Side-chain changes in a minibinder against a Fido domain-containing protein

The target was a Fido domain-containing protein from Candidatus Woesearchaeota.

Target sequence: MYNLKDLVRMNQEIGESGQLRDSSSITFALSLTKQKKSWLYELSYLIRSMLIDHPFVDGNKRTAYILCCLYFEDHQFSFQDELLVKTVHVIAKKNIQDINKIGRMILKCLMNND

Starting binder sequence: MTREELEALAEAGRLTRSQARELARLWGREAERILREAPPDDDFERLRGFARVYRFYRIFLRSKALSGHPLSPEVRRRLQAVLGRFRV

Backbone model:
Amino acid sequence: MYNLKDLVRMNQEIGESGQLRDSSSITFALSLTKQKKSWLYELSYLIRSMLIDHPFVDGNKRTAYILCCLYFEDHQFSFQDELLVKTVHVIAKKNIQDINKIGRMILKCLMNND
Amino acid sequence: MTREELEALAEAGRLTRSQARELARLWGREAERILREAPPDDDFERLRGFARVYRFYRIFLRSKALSGHPLSPEVRRRLQAVLGRFRV
């Protein structure tokens, strides 16, 4: 589970300031992660906030990518890196706000291990 | 051993110390190329480039316990410079 300080730290890791332009969207998304829902529910709201509402001054798309990688790694999921990159790009470019659609797009990034 | 093979071993947590040093050397060459070349103009290609650099960084984090080699301040600064090359 990640808190606001963790997200700021991720943004700083990539050479950005960690400064928030507006914290309201990301604070709301973080409050939803406390509802003991699925990891996918948590991640979907967090990356929607980052990619659509742009809480950081800069590096929102890159920070969202990092957050996805960390969630997958924390759950020991293998994923298709190229598809994750495309997913983050498309959500931002097409302004996709439907949380269920975002969740399905994230799931498609996982490896099929059959 | 190819870079792809070393990366696969790193993802599996199976790098030896010698293999971790080789991957670090290959990463150093890639970082130098990235800093020398103009970044791509396309937003998707910039994000793709960022993701590849971050993947190397994550691999180093996974290999740290095996190598016993913390990131020096110089390596950390170079990583941030390379990551900043792909602003998007």

All structures and binding effects described here were computed, and only experiments could confirm them.

The first variant, R46L/L61R, changed two residues in the binder's third helix, neither of which had made steady contact with the target. With both in place, predicted binding was stronger than for the starting design, and the variant became the parent, the design on which further mutations were made. L46 stayed out of contact, while R61 formed a salt bridge with target E13. Elsewhere, binder D43 paired with target K61, and the backbone of binder F86 hydrogen-bonded to target R62. Placing a cation near an acidic side chain plausibly helped, although neither mutation was tested alone.

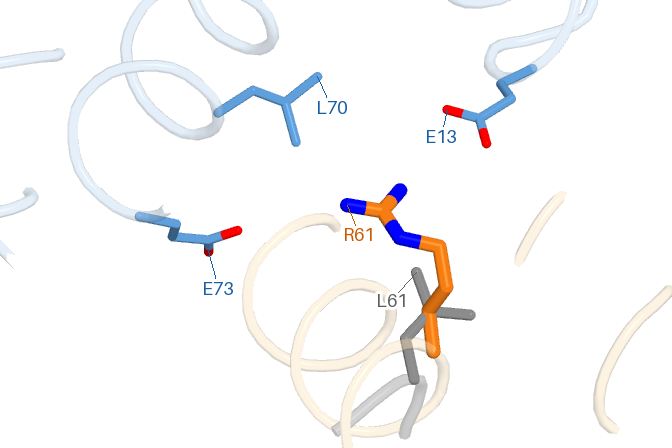
L61R with target E13, L70 and E73, showing the old side chain in gray, the new one in orange and target residues in blue. Throughout, dashed lines are the polar contacts of just the one model drawn; the discussion ignores those that don't recur across predictions.

Next came F44L/R58A/R87V. In the third helix, F44 had rested on target V85, K86 and H89, and R58 had lain against C69 and F79 while pairing with E73. R87, in the terminal loop, had bridged to target E16 and D58. Once these mutations were made, expected binding was far poorer, and no reliable bound pose emerged. Removing the arginines from two acidic patches was a plausible cause, but the loss could not be assigned to any one change.

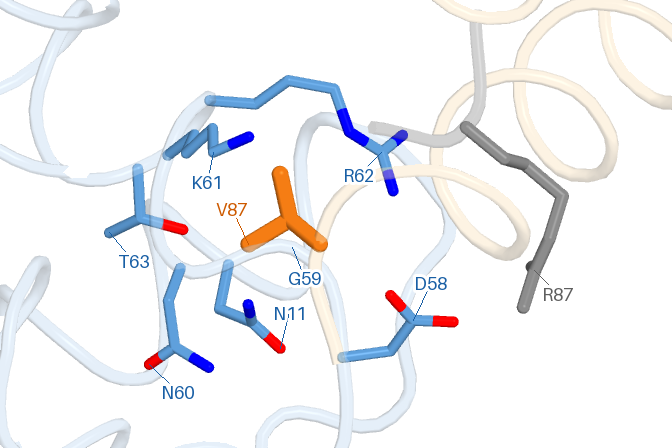
R87V overlaid on the parent's pose, with target residues including D58, K61 and R62.

L47→W enlarged a third-helix leucine that sat among target K61, R62, V85, V88 and H89. In a word, the prediction was worse. The tryptophan kept those neighbors, reached target Y65 and hydrogen-bonded to the backbone of V85. However, binder D43 lost its salt bridge, F44 lost target V85, and F50 lost target Y65. The large ring apparently gained its contacts by displacing the side chains around it.

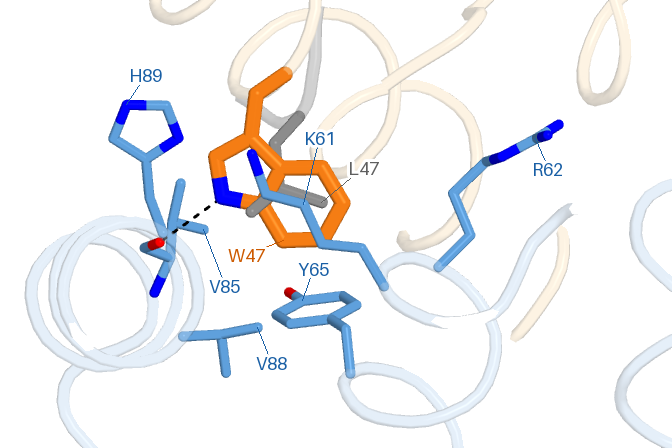
L47W with target K61, R62, Y65, V85, V88 and H89.

F44D/F50V/Q80E altered F44 again, together with F50, which lay against target I14, R62, Y65 and I66, and the fifth helix's Q80, which hydrogen-bonded to the backbone of target E13. In silico, affinity declined steeply from the parent's, and the binder could not be placed with confidence. Two aromatic rings had been removed and a negative charge introduced near target E13, any of which could have been costly.

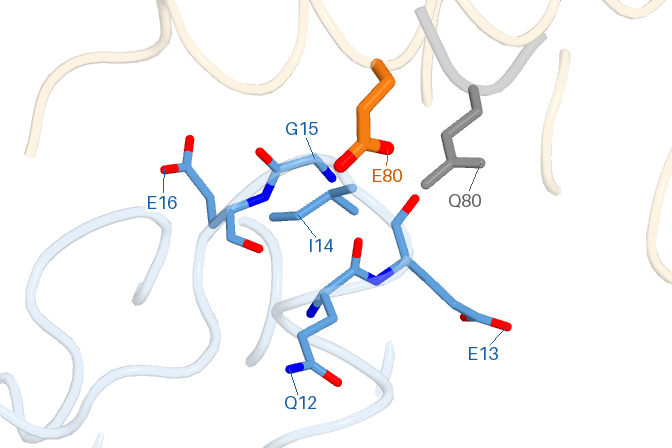
Q80E overlaid on the parent's pose, with target Q12 through E16.

F50P/Y54F/Y57E ran along the third helix, changing F50, the Y54 that covered target Y65, I66 and C69, and Y57, which had no steady contact in this parent. When evaluated, the combination badly hurt predicted binding and left no dependable pose. Proline lacks the amide hydrogen needed within a helix and may have distorted this one, though its effect was not separated from the others.

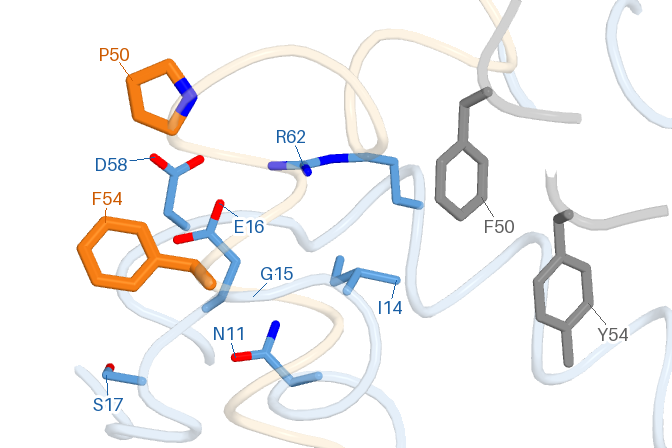
Y54F and F50P overlaid on the parent's pose, with target residues including I14, E16, D58 and R62.

F56→W replaced a third-helix residue with no lasting target contact. With tryptophan there, modelled binding was stronger, and this variant became the parent. W56 also stayed clear of the target, but the backbone of binder G84 gained hydrogen bonds to target I14 and R62, while binder R62 lost its packing against target E73. The effect was presumably indirect, perhaps through the way the binder's helices settled against one another.

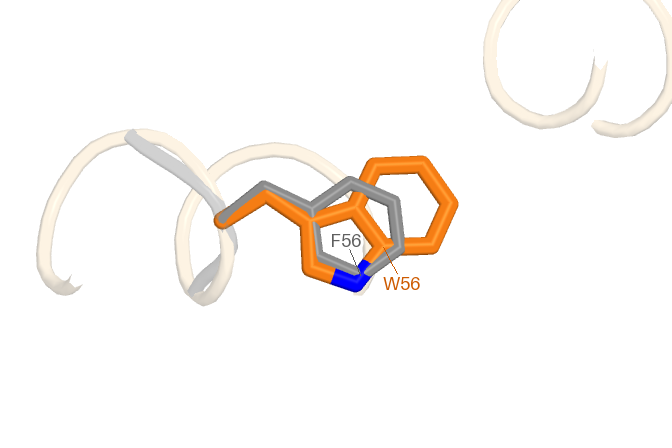
F56W, with no target residue near enough to be shown.

L15I/S67T/S72G changed a loop residue and positions in the fourth and fifth helices, none in steady contact with the target. With these mutations made, binding was expected to be better, and all three were carried forward. The new residues made no contacts either, and binder L47 ceased to touch target R62. The interface offered no explanation for the gain.

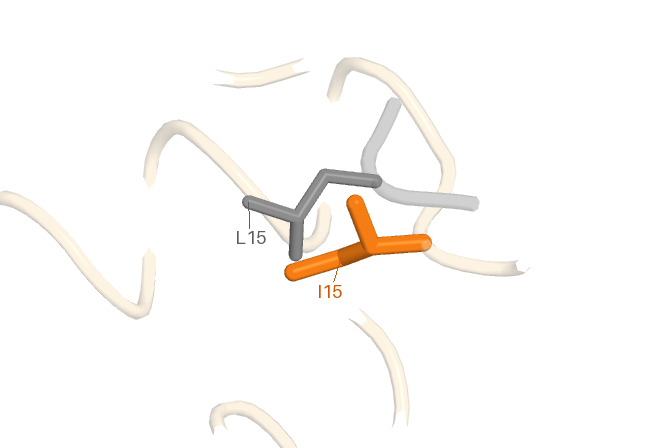
L15I, with no target residue within drawing distance.

G84→F added a side chain in the fifth helix where the backbone hydrogen-bonded to target R62. The computed effect was, in a word, neutral, and the parent was retained. The bond survived, and the ring lay against target I14, G15 and E16. There was evidently room for it, but covering this partly polar edge seemed to add little.

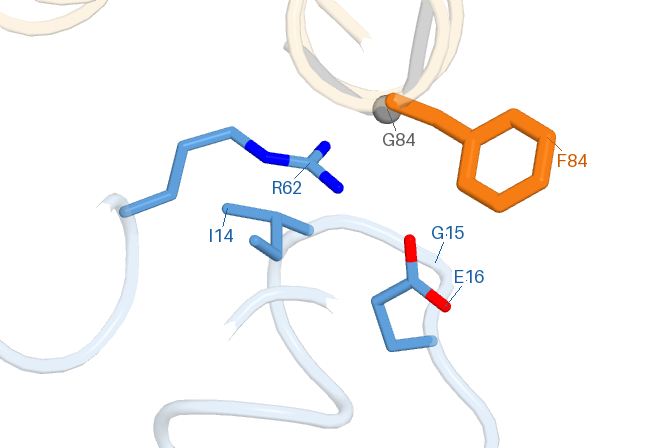
G84F with target I14, G15, E16 and R62.

W56R/Y57F changed the noncontacting W56 and its neighbor Y57, which in this parent both leaned on target E13 and hydrogen-bonded to it. Computed affinity fell far below the parent's, with no credible bound arrangement. Phenylalanine lacked the hydroxyl for that bond, and arginine put a charge where an aromatic ring may have supported the fold. Either or both could have been responsible.

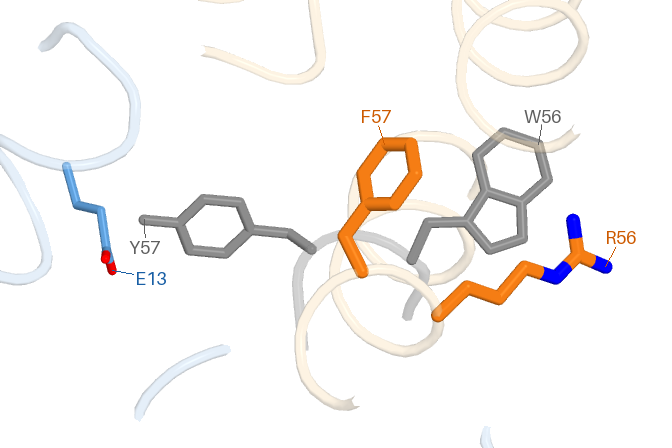
Y57F and W56R overlaid on the parent's pose, with target E13.

F44→Y added a hydroxyl to the ring resting on target V85, K86 and H89. On evaluation, it neither helped nor hurt predicted binding, and it was not kept. Tyrosine touched the same residues, suggesting that the site accepted a hydroxyl without having a use for it.

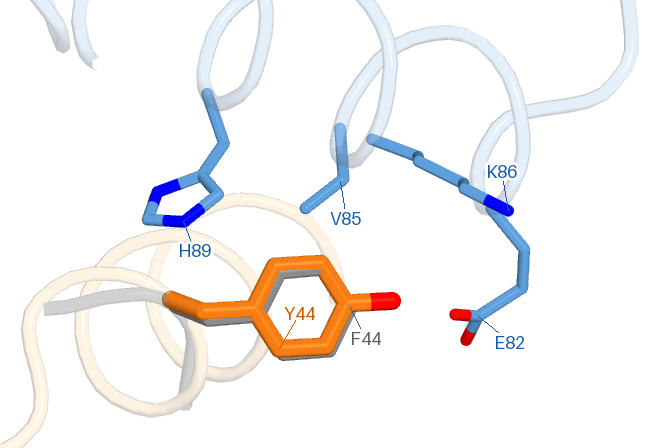
F44Y with target E82, V85, K86 and H89.

G28L/F44L combined a change at the same ring with one at a second-helix glycine that had no steady target contact. With the pair in place, predicted binding was about the same as for the parent, which was retained. L28 made no contact, L44 touched only target H89, and binder R48 came near the like-charged target K86. Unless G28L concealed a loss, an aromatic ring was not essential at position 44.

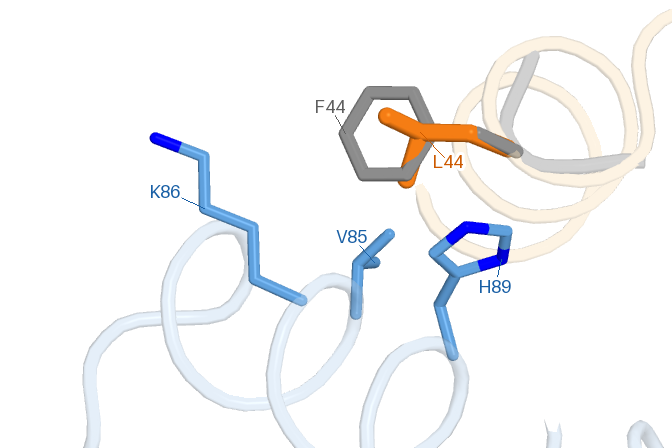
F44L with target V85, K86 and H89.

A51V/R55M changed two third-helix residues, the alanine facing target Y65 and the arginine paired with target D81. Once both were made, expected binding was much poorer, and the model found no convincing complex. Methionine could not preserve the salt bridge, and the branched valine may have crowded target Y65, but the variant did not distinguish these costs.

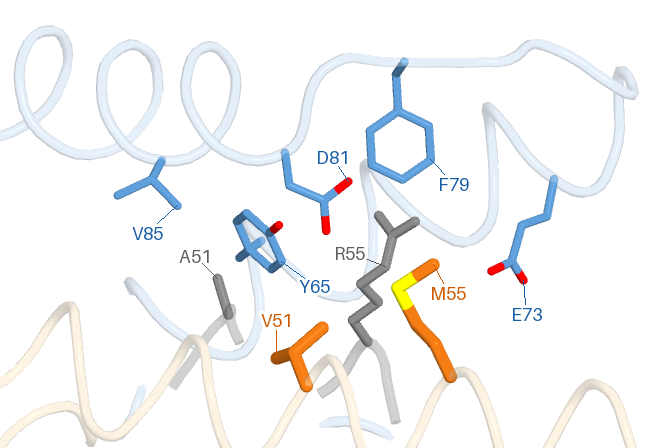
A51V and R55M overlaid on the parent's pose, with target Y65, E73, F79, D81 and V85.

L47→D put a carboxylate in place of the leucine then contacting target K61, V85, V88 and H89. The prediction could be summed up as worse. D47 formed a salt bridge with target K61 but gave up the leucine's packing, and the backbones of binder L83 and G84 lost their bonds to target R62. An ion pair apparently could not repay the lost nonpolar contact. Together with the tryptophan result, this suggested a site suited to a medium-sized hydrophobic side chain.

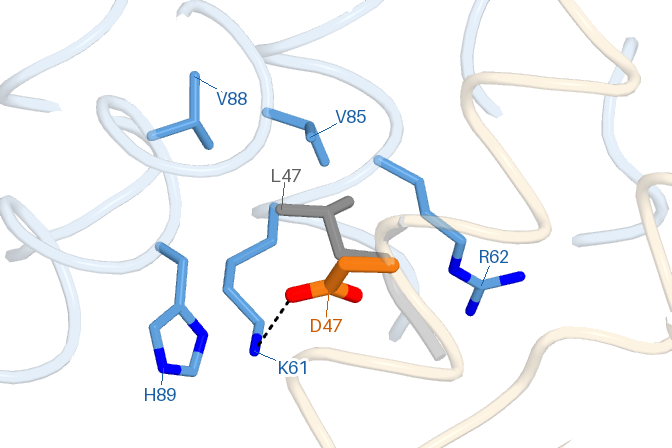
L47D with target K61, R62, V85, V88 and H89.

A51→L changed only the alanine facing target Y65. In silico, affinity dropped sharply relative to the parent, and no trustworthy pose remained. With the mutation isolated, the likeliest reading was that the helix approached the target too closely here to admit a bulky, branched side chain.

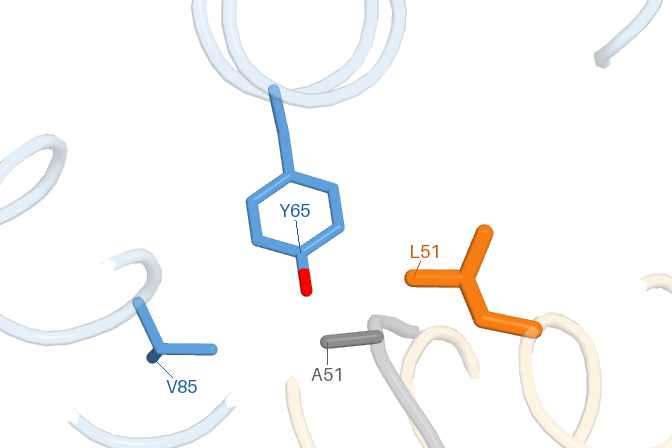
A51L overlaid on the parent's pose, with target Y65 and V85.

F44L/A51M again replaced the ring on target V85, K86 and H89, along with the alanine beside target Y65. In the computed evaluation, the pair hurt binding. L44 again touched only target H89, while M51 reached Y65, D81 and V85. Binder L47 lost target K61, and binder G84 lost its bond to target R62. Since F44L had been tolerated alongside G28L, methionine was the likelier cause. Its flexible, unbranched chain may have allowed a pose that leucine did not, while still crowding the interface.

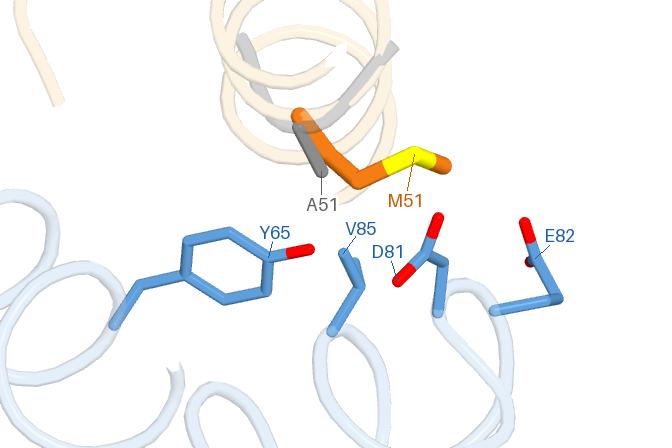
A51M with target Y65, D81, E82 and V85.

F50L/L83Q/R85E changed the ring lying against target I14, R62, Y65 and I66, plus two fifth-helix residues. L83 had hydrogen-bonded to target R62 through its backbone, and R85 had only grazed that arginine. With these in place, predicted binding was far weaker, and the pose became unreliable. Every variant that replaced F50 had fared this way, consistent with a need for its ring, although each had carried other mutations too.

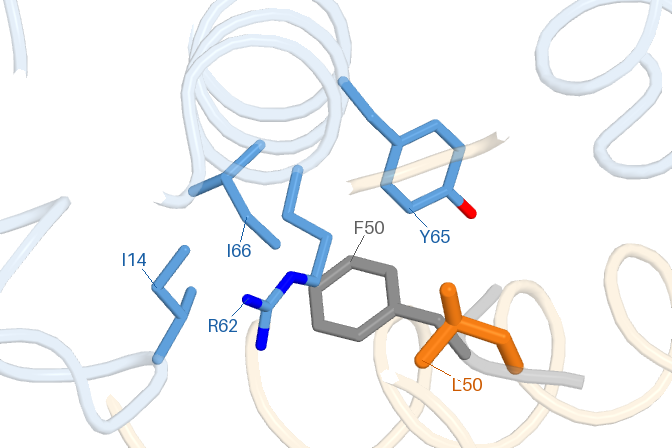
F50L overlaid on the parent's pose, with target I14, R62, Y65 and I66.

F86→A shortened a terminal-loop residue whose backbone hydrogen-bonded to target R62. With this change made, binding was expected to be poorer. The bond persisted, so the target contacts did not account for the decline. The ring may have helped hold the binder's own tail in position.

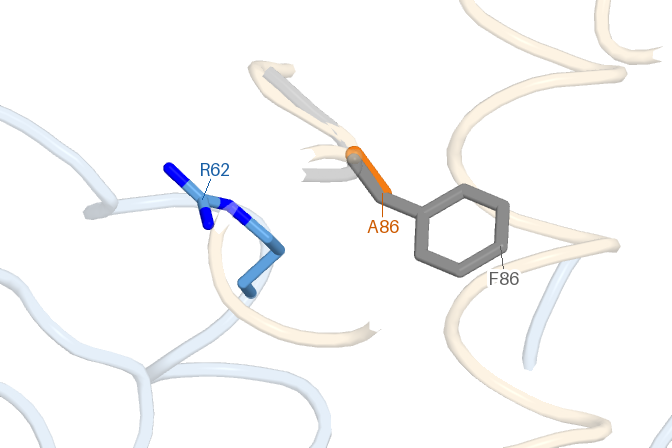
F86A with target R62.

The best design overall carried L15I/R46L/F56W/L61R/S67T/S72G and had a confidently modelled interface, with predicted binding far better than at the start. Of these six residues, only R61 steadily touched the target, by then pairing with E73 instead of E13.

Final binder sequence: MTREELEALAEAGRITRSQARELARLWGREAERILREAPPDDDFELLRGFARVYRWYRIFRRSKALTGHPLGPEVRRRLQAVLGRFRV

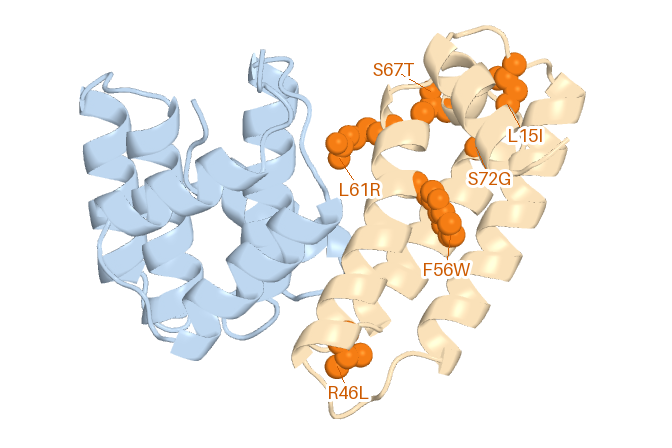
The final complex, with the target in pale blue, the binder in pale orange and side chains that differ from the start as orange spheres.

For this target, the predictions favored a helix with a closely fitted nonpolar face: a medium-sized leucine at 47 against target V85, V88 and H89, a small alanine at 51 against Y65, and, on less direct evidence, aromatic rings at 50 and 54 over the patch around Y65 and I66. Position 44 accepted phenylalanine, tyrosine and probably leucine. Around this face, the favored design offered arginines at 48, 55, 58, 61, 62 and 87 to the target's acidic residues, D43 to target K61, and Y57 and Q80 to target E13, though these pairings were not tested singly. The binder's tail met target R62 largely through backbone hydrogen bonds, and aromatic residues at 56 and 86 appeared to help indirectly. The predictions argued against enlarging position 51, putting a large ring or an acid at 47, and trimming F86, and they gave no reason to prefer a side chain merely because it touched more of the target.